# Edits to a nanobody against a Flavobacteriales four-helix bundle

The starting design was a 117-residue nanobody (VHH) set against the helices and loops of a four-helix bundle protein from Flavobacteriales. All structures and binding effects here were computed, not measured. Residues are numbered sequentially along each chain, not by an antibody scheme.

Target: MGLVYDLNLWKEAHQLVLEVYKTVDKFPKSEIFALSSQMKRCAVSVTANIVEGYKKQTKAHQIHFYNISDTSLEELKYYFILSKDLNYITEEEYKILISKSEEVGKMITGYIKHIKSK

Starting design: EVQLVESGGGLVQPGGSLRLSCVGSGRGFSKYAMGWYRQAPGQEPEFLARIYPKGGTLYADSVKGRFTISRDLAKSTVYLQMDYLKPEDTAVYYCNAFLPRTDEQAWGQGTQVTVSS

Predicted complex (target, then binder):
Amino acid sequence: MGLVYDLNLWKEAHQLVLEVYKTVDKFPKSEIFALSSQMKRCAVSVTANIVEGYKKQTKAHQIHFYNISDTSLEELKYYFILSKDLNYITEEEYKILISKSEEVGKMITGYIKHIKSK
Amino acid sequence: EVQLVESGGGLVQPGGSLRLSCVGSGRGFSKYAMGWYRQAPGQEPEFLARIYPKGGTLYADSVKGRFTISRDLAKSTVYLQMDYLKPEDTAVYYCNAFLPRTDEQAWGQGTQVTVSS
């Protein structure tokens, strides 16, 4: 099992998923099927669509899935803002999550640009 | 504690629209996160939408793009605008309030929405 799981993009996206799961565990019980659930599904969507894009055979299909991943990442950043505004996470936790998200976003954008230049 | 009363349910054809209202009474309405859930017979309650004290919103994937939550603080009312309704949207719709800091909750009695030809 090598190719996609050796990518720095996948490794960083996977770590972001793990951080989101850890973070939402402390959210209020009323959020279990609301914000907590949406954040986890959104974070997983980032990584899952990277895996899908990596396996596609055409540029158009690869770009399609990487764009879905990028869109999910922007949605996730909104949830980090909301979580901070609700005091579910601290400013320090927010900065860590946003920094990881921005790194993943740069990598996704770089992959898309690379594919388009081939 | 806050008391919640829903209204606006009824029978509508597929593709139609309804606007549900939830009027809150009691102190501190503006401090509550307000939301909508629904429950069809024999199913678990399903979260639909929430609006938080400072205006942030959250939608379940099943209704995103079709349903819009909003709030009028002067009238102590939260709304759910439901567009492009489908038979699978048939359910009792409940208004919910909770305080994010304490997780204290209140529920309305529900209003029936039926989407049928």

In CDR2, R50 formed a salt bridge with target E31, while Y52 and L58 lay against largely nonpolar helical surface. CDR3 reached the target's P28–E31 stretch and Y88. In the framework, F47 met target A34, and D61 and K64 paired with target R41 and E75.

Each variant was built on, and compared with, the best design so far, called the incumbent. Edited residues are always the binder's, and their contact partners the target's.

## L58V, P100W and D103Y

L58 rested against target A34, L35, Q38 and Y79, P100 against Y88, and D103 hydrogen-bonded to K29 and S30. With these edits, the binder was predicted to bind far less avidly than the incumbent. No reliable pose emerged. Valine may have underfilled its site, or the two aromatics crowded CDR3.

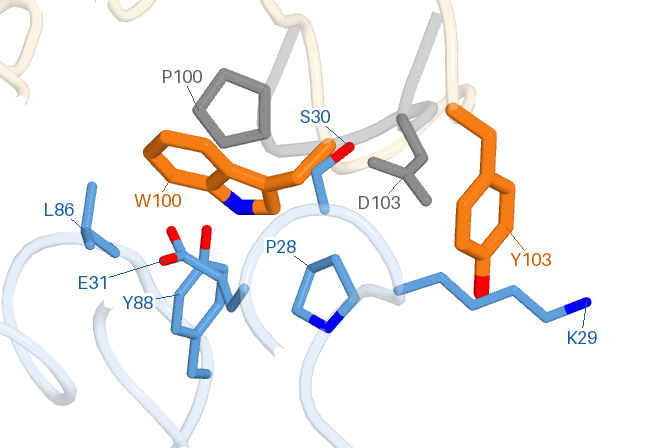
D103Y and P100W near target P28–E31 and Y88, overlaid on the earlier pose, with old side chains gray, new ones orange and target residues blue. Throughout, dashed lines are the polar contacts of just the one model drawn; the text counts only contacts that most of the models share.

## Y52L, F98Y and P100D

Y52 hydrogen-bonded to target E31 and contacted L82 and L86, F98 lay against S30 and E31, and P100 met Y88. Bearing these substitutions, the binder was expected to bind much less strongly. Its placement was uncertain, but leucine cannot supply tyrosine's hydroxyl, and aspartate seemed a poor partner for an aromatic ring.

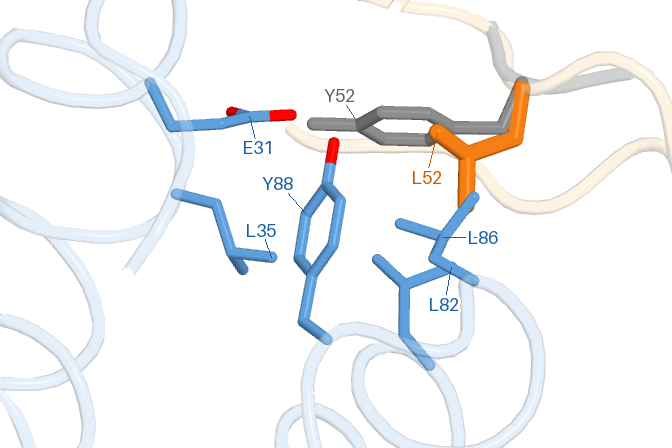
Y52L among target E31, L82 and L86, overlaid on the earlier pose.

## Y59H, F98R and D103S

Y59 grazed target Q38, while F98 and D103 shared the surface around S30. The modelled variant engaged the target far less tightly and had no dependable pose. Changing both CDR3 residues may have undone their hold on that stretch.

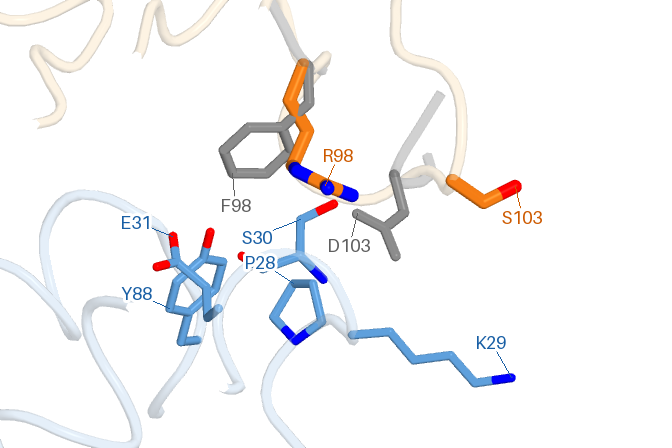
F98R and D103S beside target P28–E31, overlaid on the earlier pose.

## R50N, G56M and Q105L

R50 paired with target E31 and bonded to the S30 backbone, G56 brushed Y78 and L82, and Q105 hydrogen-bonded to S30. Introducing these edits raised the predicted affinity, and the variant became the incumbent.

M56 now lay across target Y78, L82 and D85, and binder R101 gained contact with N87. N50 only skimmed E31 and A34, L105 had no lasting partner, and binder D103 lost its hydrogen bonds. Methionine's added nonpolar contact plausibly outweighed these losses, although no edit was tested alone.

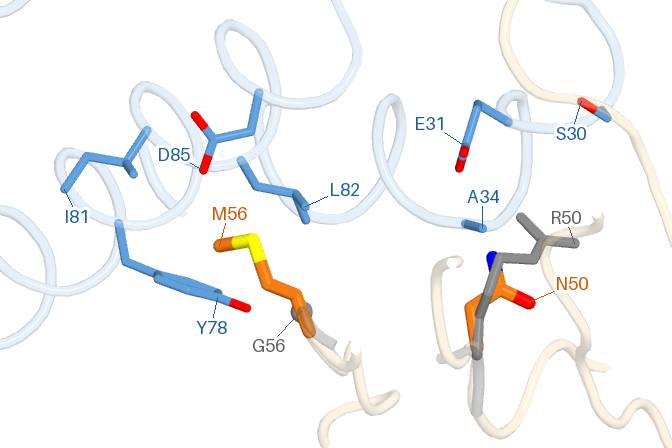
G56M and R50N with target E31, Y78, L82 and D85.

## F98Y and R101K

F98 lay against target S30 and E31, and R101 contacted Y88 and bonded to the N87 backbone. The variant's computed grip was about as tight as before, so the incumbent stayed.

Y98 met target P28 and S30, and binder M56 reached L86, but K101 found no stable partner and binder P100 left Y88. Either aromatic ring seemed acceptable at 98, and the N87 bond appeared dispensable.

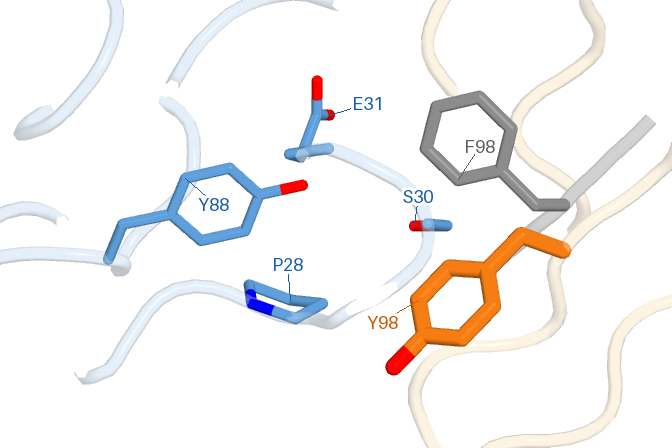
F98Y beside target P28, S30, E31 and Y88.

## N50T, T57P and L58I

N50 lightly touched target E31 and A34, the T57 backbone bonded to Y78, and L58 occupied the site between A34 and Y79. This binder was expected to bind less avidly than the incumbent.

T50 only grazed A34, and I58 lost Q38. Proline, which lacks a backbone NH, made no lasting contact at 57. Binder M56 took over a backbone bond to Y78 but left L82 and D85, suggesting that CDR2 had shifted to a poorer fit.

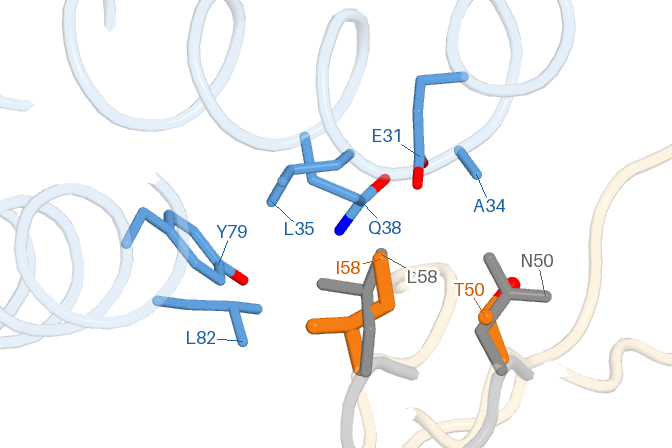
L58I and N50T with target A34, L35, Q38 and Y79.

## M56V, R101A and D103L

M56 covered target Y78, L82 and D85, R101 met N87 and Y88, and D103 brushed K29. With these substitutions, the binder was predicted to bind much less strongly. No trustworthy pose resulted. Short, branched valine may have lacked methionine's reach, though both CDR3 edits also removed polar groups.

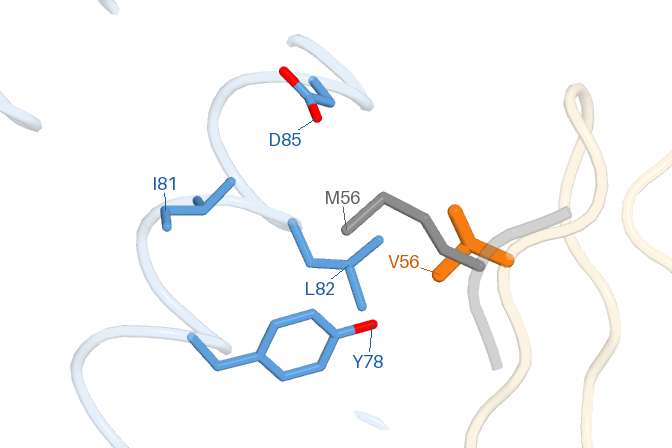
M56V beside target Y78, I81, L82 and D85.

## Y52M, L58W and Y59H

Y52 bridged target E31, L82 and L86, L58 sat against L35 and Y79, and the Y59 backbone now bonded to Q38. The variant engaged the target far less tightly in the prediction and could not be placed reliably. Methionine lacked the hydroxyl for E31, and tryptophan may have overfilled a leucine-sized site.

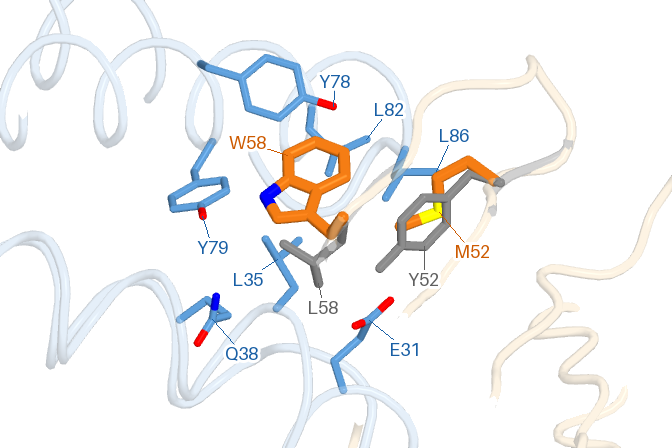
L58W and Y52M with target E31, L35, Y79 and L82, overlaid on the earlier pose.

## M34L, N50R and M56A

Binder M34 had no lasting target contact, N50 skimmed E31 and A34, and M56 covered Y78, L82 and D85. Introducing these edits lowered the computed affinity.

L34 remained out of contact, and R50 recovered its E31 salt bridge and S30 backbone bond, but A56 only grazed Y78 and L82. This suggested that a long side chain at 56 was worth more than the salt bridge.

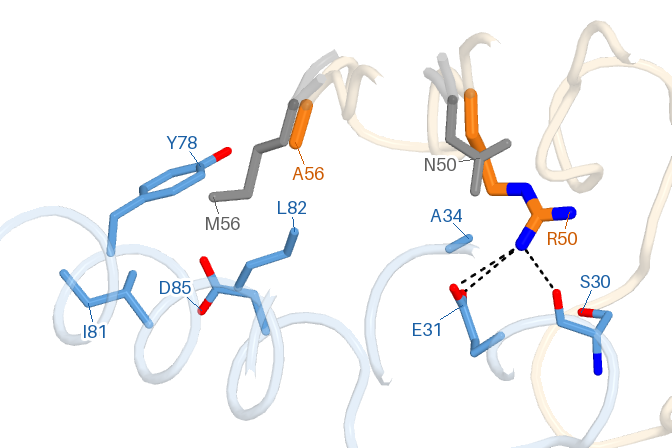
M56A and N50R with target S30, E31, Y78 and L82.

## Y59K and D103Y

Y59 bonded to target Q38 through its backbone, and D103 lightly touched K29. The variant's predicted grip was far looser than before, with no settled pose. These modest contacts did not explain so large a loss.

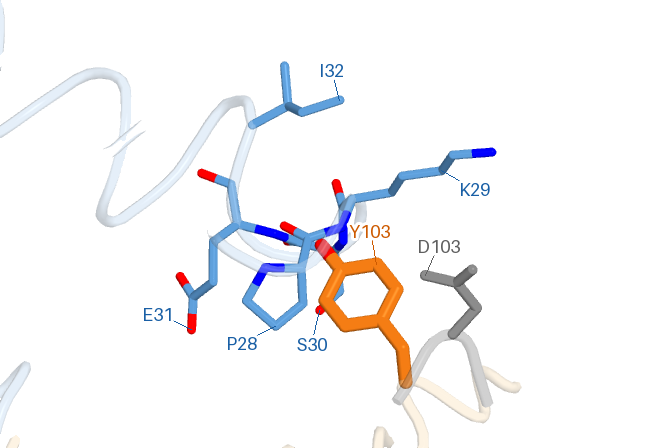
D103Y beside target P28–I32, overlaid on the earlier pose.

## F98M and D103S

F98 lay against target S30 and E31, with D103 at the edge of K29. This binder was predicted to bind less avidly than the incumbent. M98 kept S30 but lost E31, while S103 still brushed K29. A flexible chain probably covered this surface less well than a flat ring.

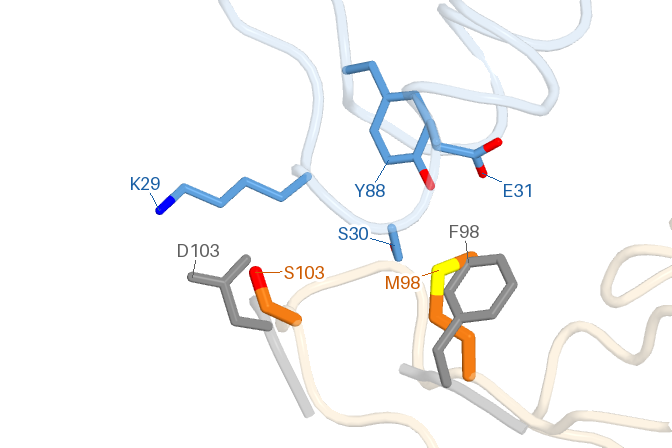
F98M and D103S with target K29, S30, E31 and Y88.

## F98L, T102R and D103N

F98 covered target S30 and E31, while T102 and D103 grazed P28 and K29, respectively. Bearing these substitutions, the modelled binder bound much less strongly and lacked a credible pose. Besides removing the ring, the edits made CDR3 more positive near target K29, which may have been unfavorable.

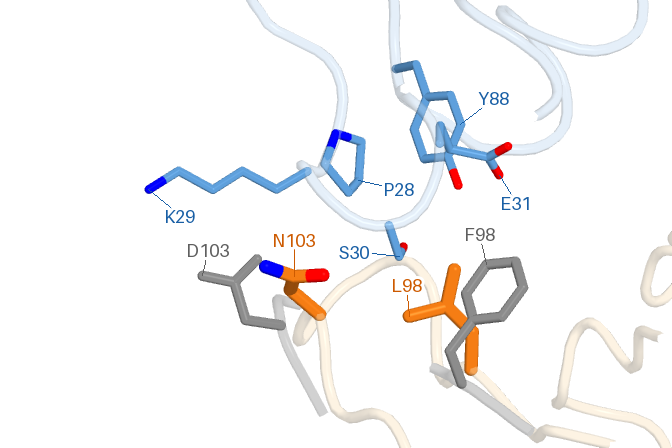
F98L and D103N beside target P28–E31 and Y88.

## Y59K and F98I

The Y59 backbone bonded to target Q38, and F98 rested against S30 and E31. The variant was expected to engage the target far less tightly. Its pose was unresolved, and either the new charge at 59 or the missing ring at 98 could have been responsible.

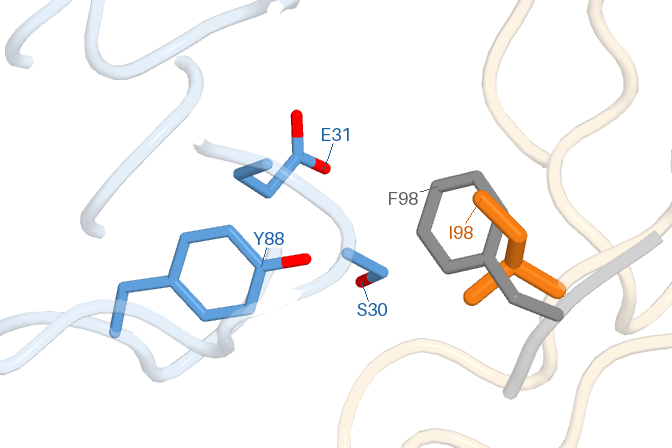
F98I with target S30, E31 and Y88.

## Y52E, L58F and R101S

Y52 bonded to target E31, L58 lay against L35 and Y79, and R101 met N87 and Y88. Introducing these edits sharply lowered the predicted affinity and left no convincing pose. Glutamate at 52 would probably have repelled E31, and phenylalanine may have been too bulky at 58.

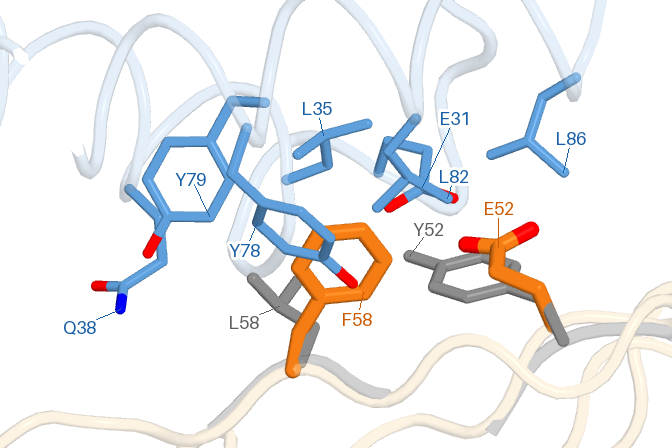
L58F and Y52E with target E31, L35, Y79 and L82, overlaid on the earlier pose.

## Y52L and R101M

Y52 joined target E31 to the L82 and L86 patch, and R101 contacted N87 and Y88. The variant's computed grip was much looser than before, and its position uncertain. Because the R101K variant had lost those contacts without evident cost, removing the tyrosine seemed the likelier cause.

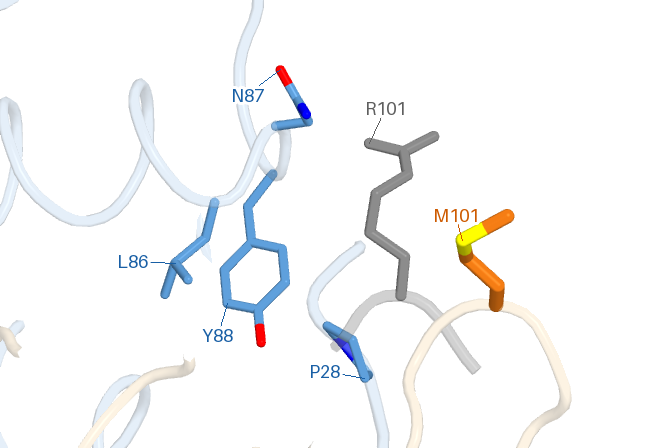
R101M near target L86, N87 and Y88, overlaid on the earlier pose.

## N50Q and Y59M

N50 only skimmed target E31 and A34, and Y59 made its backbone bond to Q38. With these edits, the binder was predicted to bind more avidly, and it became the incumbent.

Q50 hydrogen-bonded to E31, and M59 kept the Q38 bond. Binder D103 regained P28 and the K29 and S30 backbones, while binder R101 left N87. Glutamine's extra methylene probably brought its amide within reach of E31, though the two edits were not separated.

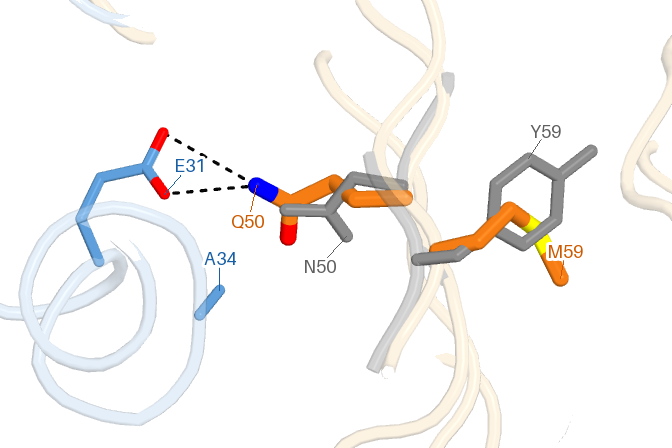
N50Q and Y59M with target E31 and A34.

## The final design

The N50Q and Y59M variant was the best overall, differing from the start by R50Q, G56M, Y59M and Q105L. It was predicted to bind far more strongly than the starting design, with moderate confidence in its interface.

Final design: EVQLVESGGGLVQPGGSLRLSCVGSGRGFSKYAMGWYRQAPGQEPEFLAQIYPKGMTLMADSVKGRFTISRDLAKSTVYLQMDYLKPEDTAVYYCNAFLPRTDELAWGQGTQVTVSS

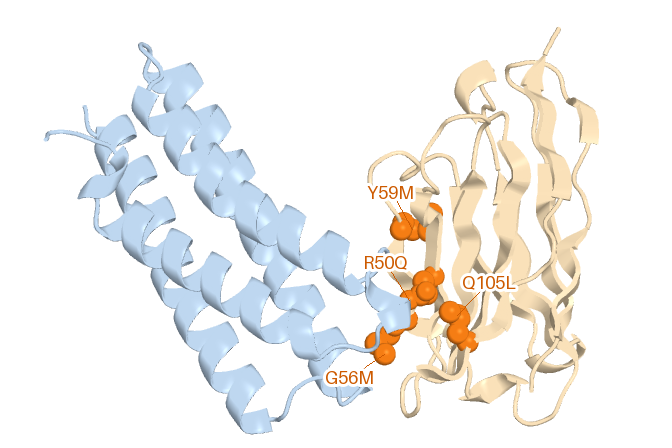
The final complex, with the target pale blue, the binder pale orange and side chains that differ from the start as orange spheres.

## What the target wants from a binder

The predictions favored a CDR2 that combined nonpolar packing with hydrogen bonds to target E31. That meant glutamine at 50, tyrosine at 52 to span E31, L82 and L86, methionine at 56 against L82, and leucine at 58 against A34, L35, Q38 and Y79. Position 59 reached target Q38 through its backbone and accepted tyrosine or methionine.

In CDR3, they favored an aromatic ring at 98 over target S30, proline at 100 against Y88, and aspartate at 103 for the K29 and S30 backbones. Framework F47 covered target F33 and A34, and K64 paired with E75, although binder D61 ended near that same negative charge.

Variants were predicted to bind less well when they replaced binder Y52, L58 or D103, shortened M56, or removed the ring at 98. The same held for proline at 57 and histidine or lysine at 59. Because every variant combined edits, these preferences remain inferences.